# Substitutions in a minibinder against an IS200/IS605 family transposase

The starting design is an 87-residue minibinder that lays a strand and two helices against its target, an IS200/IS605 family transposase from Bacteroidota.

Target sequence: MANTYSQAYFHLVFSPKNRDALIGKTWAAGLEKYITGIIQNNNHKLLAIGSMPDHIHIFIGYHLNQLIPDLVENIKTSSNAWIKQNNLSRSKFEWQKGYGAFTHSNSQIDTVVKYVLSQEKHHQKKSFREEYLEILHKNDIPYNDNYLFDFFDD

Starting design: QLESLAFVFGDEESYIDSILLLFWVFIRQGNDEALDFAIRNIEKLGGEARKVVESVYEEIENNPEFLKMKSARELLEYLREWREENQ

Backbone model:
Amino acid sequence: MANTYSQAYFHLVFSPKNRDALIGKTWAAGLEKYITGIIQNNNHKLLAIGSMPDHIHIFIGYHLNQLIPDLVENIKTSSNAWIKQNNLSRSKFEWQKGYGAFTHSNSQIDTVVKYVLSQEKHHQKKSFREEYLEILHKNDIPYNDNYLFDFFDD
Amino acid sequence: QLESLAFVFGDEESYIDSILLLFWVFIRQGNDEALDFAIRNIEKLGGEARKVVESVYEEIENNPEFLKMKSARELLEYLREWREENQ
């Protein structure tokens, strides 16, 4: 596997900023492919990617040549530029400030891959808010208003 | 063994938690590359570097589960030396 010398696996989560400029279903797959290219160009291994209109999950085999904040900034900046250049969003598309980054052991890879790839099914009954708060709870992260997204569930 | 660490952070302060995660990756996996990378980037913390070092040191000392791990004991020794050299 490329980058197989890293045993760090990161699940990244972030969300669009503007309720009027979410990830469109007609271009979500293109966005996911574009972000995959960014991740591979930074020498990481994409393990899974899945998006909903109001958030995106990215799971990677992390290569120890780039700090996570720098990777996320690159993804956000480049994908935002790509969305603008291709006129994909009717309103100004931006990502919210902040992101979730969660590490996982090698034994958890298949479970996390399955979870990330099942976003549409997962959200038939559960909002992004409910999902994200569950992730924080499972990881023993206390709630902090500065580290929560603006959720679009009313 | 050890559960995954997780973190949510804004861009301005994300380097502290990113470097903390690398220390925890080293402890959990014994991954020398993670430790080396964290050390090489500790300067990105600026004046916060000592605070991060003290936080990691205290967390390991207060967790008997970590003290059973060779990687955690090695990290304590390194951080103690760092504190002496960076007074």
């Amino acid at each position: 596997m490329a980058n197989t010398y890293s045993q760090a696996y990161f699940h990244l989560v972030f969300s669009p900023k503007n309720r009027d400029a979410l990830i469109g279903k007609t271009w979500a797959a293109g966005l996911e492919k574009y972000i995959t290219g960014i991740i591979q160009n930074n020498n990481h291994k994409l393990l899974a990617i899945g998006s909903m209109p109001d958030h995106i999950h990215i799971f990677i085999g992390y290569h120890l040549n780039q700090l996570i904040p720098d990777l996320v900034e690159n993804i956000k900046t480049s994908s935002n530029a790509w969305i603008k250049q291709n006129n994909l969003s009717r309103s100004k598309f931006e990502w919210q400030k902040g992101y979730g980054a969660f590490t996982h052991s090698n034994s958890q890879i298949d479970t996390v891959v399955k979870y990330v790839l099942s976003q549409e099914k997962h959200h038939q009954k559960k909002s992004f808010r409910e999902e994200y708060l569950e992730i924080l709870h499972k990881n023993d992260i206390p709630y902090n208003d500065n580290y929560l997204f603006d959720f679009f569930d009313d | 063994q050890l559960e995954s660490l997780a973190f949510v952070f804004g861009d301005e302060e994300s380097y502290i938690d990113s470097i903390l995660l690398l220390f925890w990756v080293f402890i959990r996996q014994g991954n020398d590359e993670a430790l080396d990378f964290a050390i090489r980037n500790i300067e990105k913390l600026g004046g916060e570097a000592r605070k991060v070092v003290e936080s990691v040191y205290e967390e390991i000392e207060n967790n008997p589960e970590f003290l059973k791990m060779k990687s955690a004991r090695e990290l304590l020794e390194y951080l103690r030396e760092w504190r002496e050299e960076n007074q």

The binder's strand pairs with the target's backbone at Y99, A101 and T103. Its first helix meets target Q7, F10 and L67 to D70, while its second covers the target loop from L64 to L67. All structures and changes in binding described here are computed, not measured.

Each round alters the working design, the best binder so far, and substituted positions always belong to the binder.

## Round 1: F to Y at position 9, I to M at position 19

Binder F9 makes a backbone hydrogen bond with target Y99, and binder I19 grazes target L67. What follows from adding a hydroxyl to one and unbranching the other?

Prediction: Predicted affinity falls, and the pair is dropped. The binder cannot be placed reliably, so no contacts explain the loss.

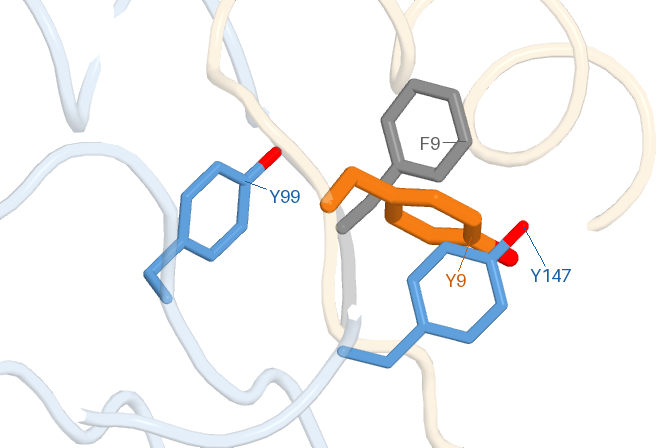
F to Y at position 9 near target Y99 and Y147, with the old side chain gray, the new one orange and target residues blue. Throughout, dashed lines are the polar contacts of just the one model drawn; the discussion ignores those that don't recur across predictions.

## Round 2: F to K at position 9

Can lysine stand in for binder F9, whose backbone pairs with target Y99?

Prediction: Predicted binding is essentially unchanged, and F9 stays. K9 hydrogen-bonds to the backbone of target L148 instead, while binder F7 settles against target Y99. The ring at position 9 appears dispensable.

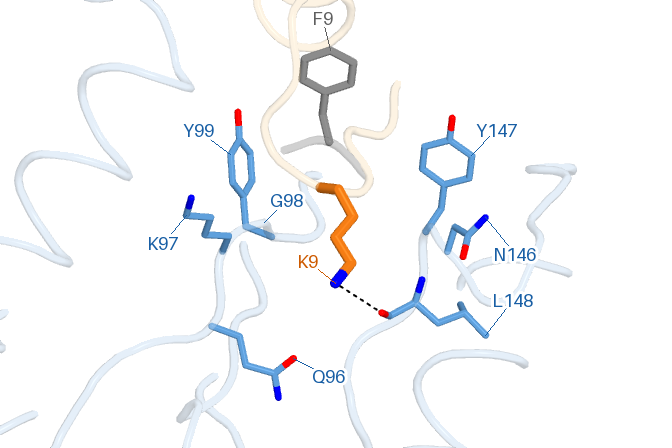
F to K at position 9, with target Y99, Y147 and L148.

## Round 3: F to L at position 7, E to K at position 13

Binder F7 pairs with the backbone of target A101, and binder E13 brushes target Y147. What do a smaller hydrophobe and a reversed charge do?

Prediction: Expected affinity holds level, and neither is kept. L7 retains the pairing and contacts target I68 and A101, while K13 finds no lasting partner. Contacts lost with target Q108 and N139 may offset any gain.

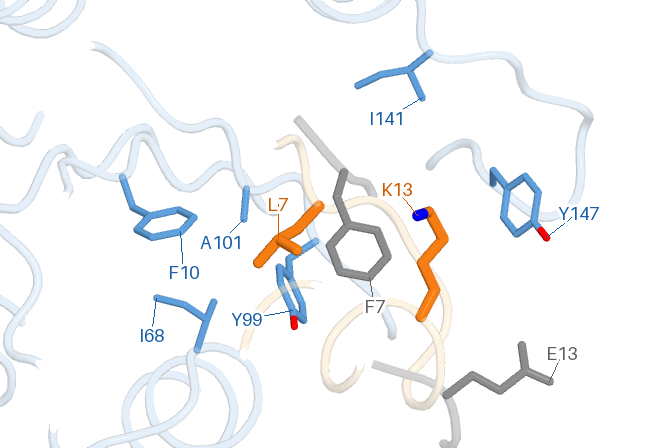
F to L at position 7 and E to K at position 13, with target I68, A101 and Y147.

## Round 4: Y to K at position 15

Binder Y15 lies against target L67, P69 and D70 and hydrogen-bonds to that aspartate. How does a positive charge fare here?

Prediction: The variant is predicted to bind more weakly, so Y15 remains. No dependable complex emerges, but lysine plausibly lacks the broad surface that the ring supplies.

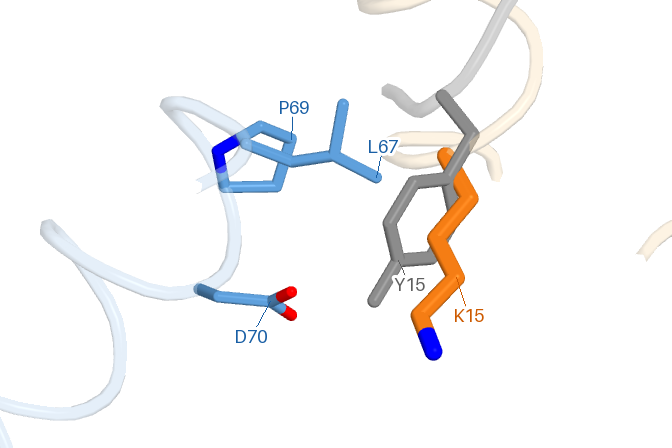
Y to K at position 15, with target L67, P69 and D70.

## Round 5: L to V at position 5, N to E at position 41

Binder L5 bonds through its backbone to target T103, and binder N41 rests on target L67. What happens with a strand-favoring valine and an acid?

Prediction: The predicted effect is negative, and both are discarded. The binding arrangement is uncertain. A charge beside leucine could be costly, but neither substitution is tested alone.

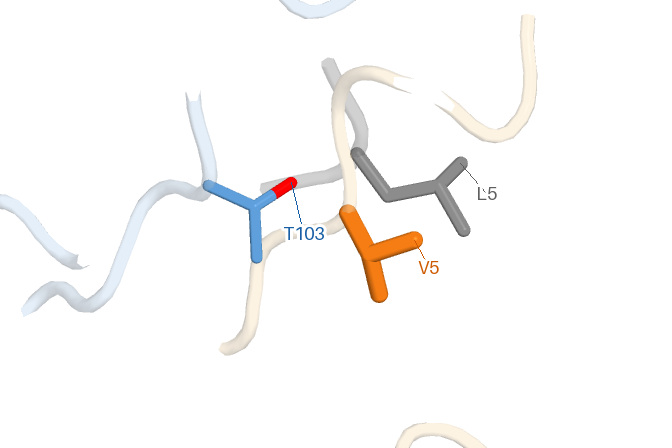
L to V at position 5, with target T103.

## Round 6: L to R at position 5, L to M at position 21

Binder L5 pairs with target T103, while binder L21 touches target F10 and T103. How do longer, more flexible side chains compare?

Prediction: The pair is expected to enhance affinity and enters the working design. R5 only skims target T103, and M21 fits against target A8 and F10. Binder Q29 gains a hydrogen bond to the backbone of target S6, while binder S4 loses its bond to target Q108. Methionine may mold better to this nonpolar patch, though the credit cannot be divided.

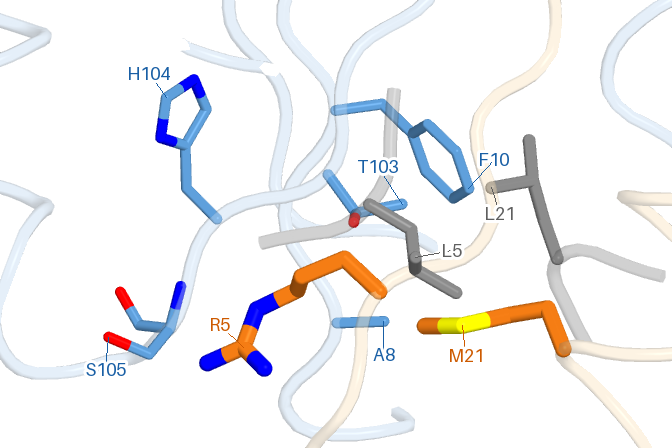
L to R at position 5 and L to M at position 21, with target A8, F10 and T103.

## Round 7: F to V at position 9, Q to N at position 29

Binder F9 now leans on target Y147, and binder Q29 bonds to the backbone of target S6. What comes of shrinking both?

Prediction: Predicted affinity rises, and both carry forward. V9 contacts target G98 and Y99 and restores backbone pairing with the latter. N29 bonds to the backbones of target S6 and Q7, and binder E3 pairs with target S105. Valine's preference for strands and asparagine's shorter reach may both contribute.

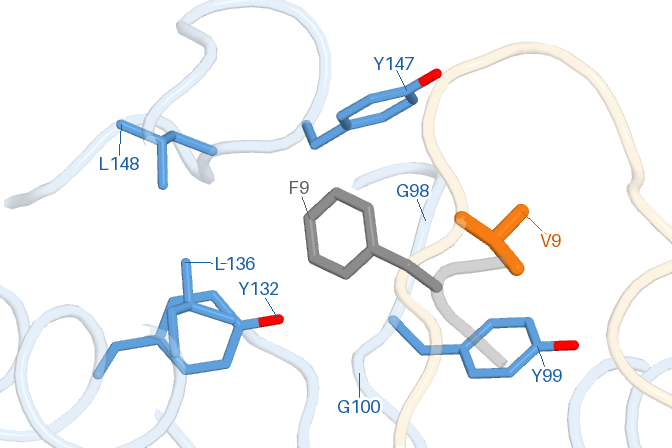
F to V at position 9, with target G98, Y99 and Y147.

## Round 8: E to P at position 3, V to I at position 8

Binder E3 pairs with target S105 and also hydrogen-bonds to that serine and target S107. Binder V8 sits against target I141 and Y147. What do proline and a larger branched residue bring?

Prediction: Predicted binding is greatly reduced, and neither is kept. P3 makes a backbone bond to target T103 instead, I8 shifts to target Y99, and binder R28 loses its bond to target T103. Proline lacks both a backbone NH and a polar side chain, a likely cost, though isoleucine may also crowd its site.

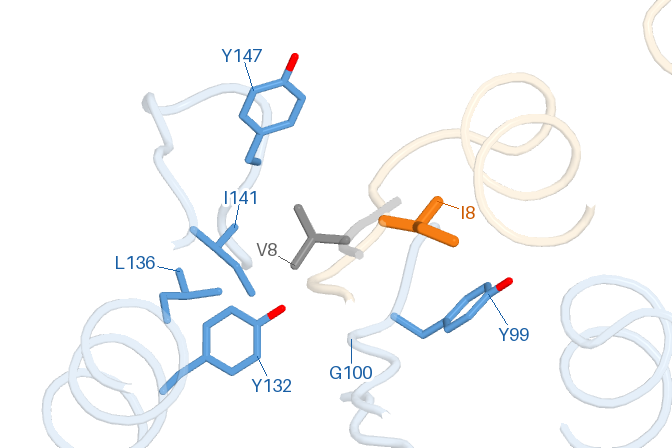
V to I at position 8, with target Y99, I141 and Y147.

## Round 9: A to I at position 34

Binder A34, in the second helix, touches target L64. What does extra bulk do?

Prediction: This design is predicted to bind more tightly and becomes the working design. I34 reaches target S6 as well as L64, probably filling space that alanine leaves empty. Binder V25 also meets target T103, and binder R28 bonds to the backbone of target H104.

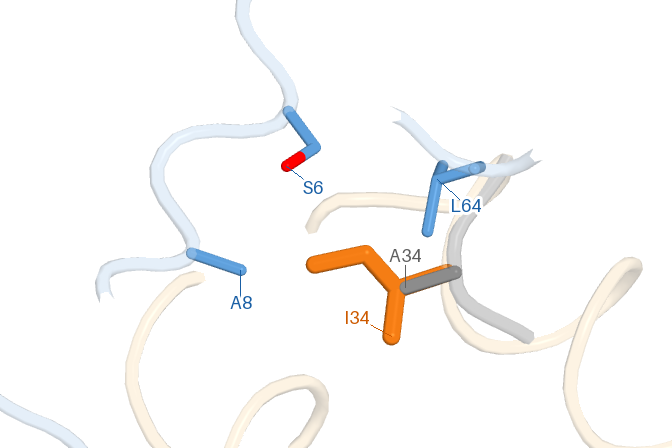
A to I at position 34, with target S6, A8 and L64.

## Round 10: D to V at position 11, Y to E at position 15

Binder D11, in a loop, contacts target K97, while binder Y15 covers target L67, P69 and D70. What if the loop loses an acid and the helix gains one?

Prediction: The pair is expected to reduce affinity and is set aside. V11 still touches target K97. E15 retains target L67 but gives up the other packing and the hydrogen bond, and its charge probably repels nearby target D70.

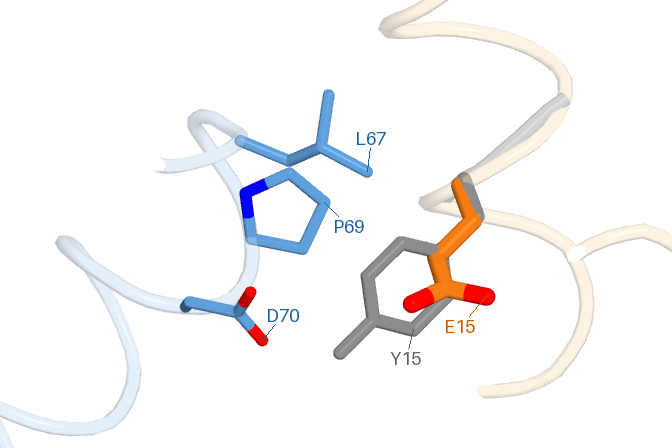
Y to E at position 15, with target L67, P69 and D70.

## Round 11: S to W at position 14, Y to V at position 15

Binder S14 lightly touches target P69 and Y99, and binder Y15 spans target L67, P69 and D70. Can the aromatic ring move one position earlier?

Prediction: Predicted affinity falls sharply, and the working design stands. W14 lies on target P69, but V15 scarcely reaches target L67 and loses the bond to target D70. The neighboring tryptophan apparently cannot replace the tyrosine.

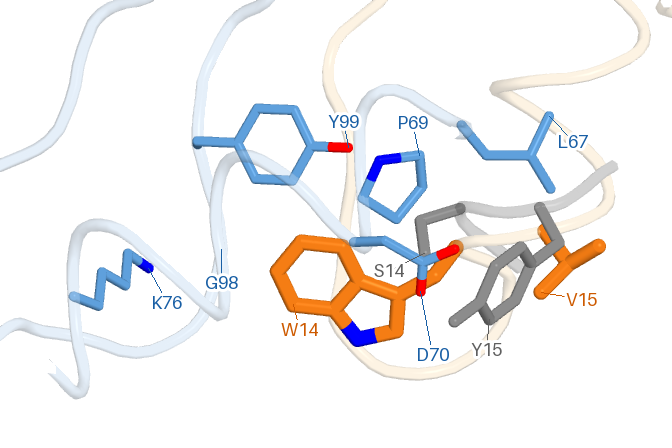
S to W at position 14 and Y to V at position 15, with target L67, P69 and D70.

## Round 12: G to T at position 10, S to G at position 18

Binder G10, in a loop, grazes target K97, G98, N146 and Y147. Binder S18, in the first helix, rests on target P69. What results from adding one side chain and removing another?

Prediction: The predicted effect is positive, and both are adopted. T10 only brushes target Y147, and G18 target L67 and P69, which explains little. However, binder M21 trades target T103 for I68 and A101, and binder L22 gains target Y62. Perhaps the helix settles more snugly.

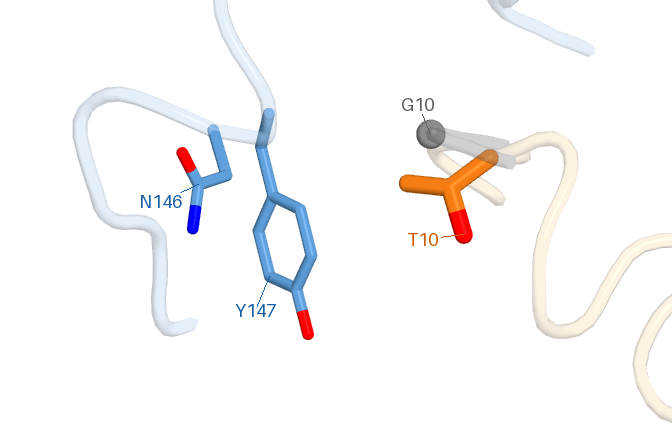
G to T at position 10, with target N146 and Y147.

## Round 13: F to R at position 7

Binder F7 pairs with target A101 through its backbone. Does a charged side chain matter?

Prediction: Predicted binding is reduced, so F7 stays. R7 preserves the pairing, but contacts shift nearby: binder R5 loses a bond to target T103, and the first helix loses some packing at target L67 and I68 while gaining some at target F102 and T103. Since leucine is tolerated in round 3, this site seems to prefer a hydrophobe.

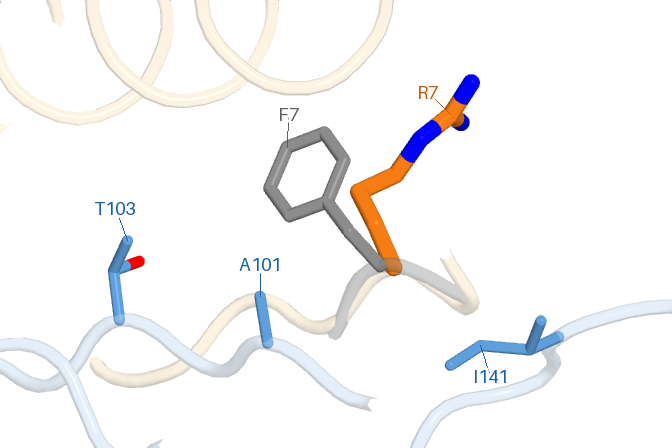
F to R at position 7, with target A101, T103 and I141.

## Round 14: A to V at position 6

Binder A6 nestles among target F102, N139 and I141. How does valine compare?

Prediction: The predicted effect is neutral, and A6 remains. V6 touches the same residues, suggesting room for the extra methyl groups but little reward.

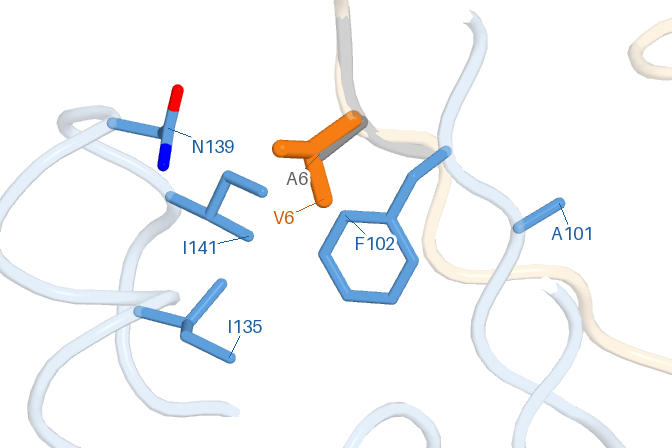
A to V at position 6, with target F102, N139 and I141.

## Round 15: D to S at position 11, F to L at position 37

Binder D11 meets target K97, and binder F37 lies along target L64, N65 and Q66. What happens without the charge and the ring?

Prediction: Predicted affinity stays about the same, and neither is adopted. S11 keeps target K97, while L37 contacts target L64 and L67. Neither feature seems essential, although new contacts from binder E12 to target V72 and E73 may compensate.

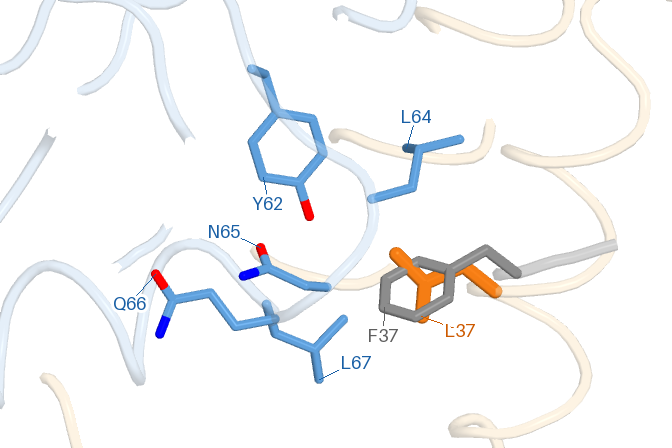
F to L at position 37, with target L64, N65, Q66 and L67.

## Round 16: I to M at position 19, E to M at position 33

Binder I19 now presses on target L67, while binder E33 just reaches target L64. What does methionine offer at each?

Prediction: Predicted binding is about unchanged, and the working design stands. M19 keeps target L67, and M33 only skims target Y5 and L64, probably burying little more surface. This tolerance hints that the tyrosine causes the loss in round 1, though the surrounding sequence differs.

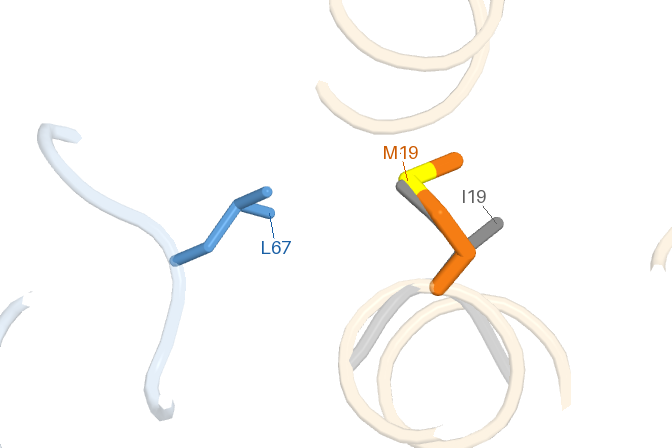
I to M at position 19, with target L67.

## Round 17: L to V at position 22, N to F at position 31

Binder L22 contacts target Y62, and binder N31, in a loop, hydrogen-bonds to the backbone of target S6. How do a shorter hydrophobe and an aromatic ring fare?

Prediction: The variant is predicted to bind far more weakly and is discarded. No trustworthy placement is found, so the cause is uncertain. Valine may fall short of target Y62 and suits helices less well, while phenylalanine cannot make asparagine's side-chain hydrogen bonds.

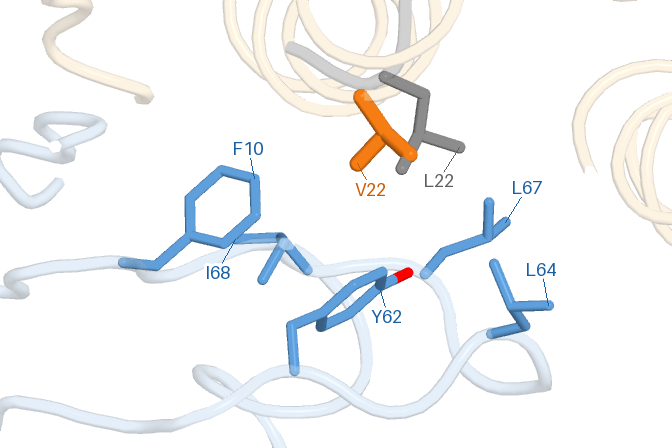
L to V at position 22, with target F10, Y62 and L67.

## The final design

The best design comes from round 12 and is predicted to bind far more tightly than the start. Its new residues are R5, V9, T10, G18, M21, N29 and I34.

Final sequence: QLESRAFVVTDEESYIDGILMLFWVFIRNGNDEILDFAIRNIEKLGGEARKVVESVYEEIENNPEFLKMKSARELLEYLREWREENQ

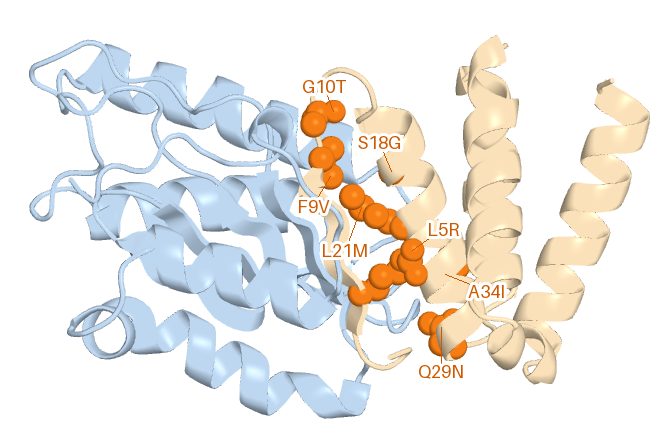
The whole final complex, with the target pale blue, the binder pale orange and side chains that differ from the start as orange spheres.

## What this target wants

The predictions favor backbone pairing from binder positions 3, 5, 7 and 9 to target S105, T103, A101 and Y99. The preferred strand has a small hydrophobe at 6, a larger one at 7, and valine at 8 and 9.

In the helices, they favor tyrosine at 15, covering target L67 and P69 and bonding to target D70. Hydrophobes at 21, 22, 34 and 37 meet the surface around target F10, Y62 and L64, while asparagines at 29 and 31 bond to the backbone around target S6. Only isoleucine at 34 shows a predicted gain on its own; the other retained substitutions, including glycine at 18, arrive in pairs.

The predictions argue against replacing binder Y15 or putting arginine at 7. Tyrosine at 9 is also suspect, as are three pairs: proline at 3 with isoleucine at 8, valine at 5 with glutamate at 41, and valine at 22 with phenylalanine at 31.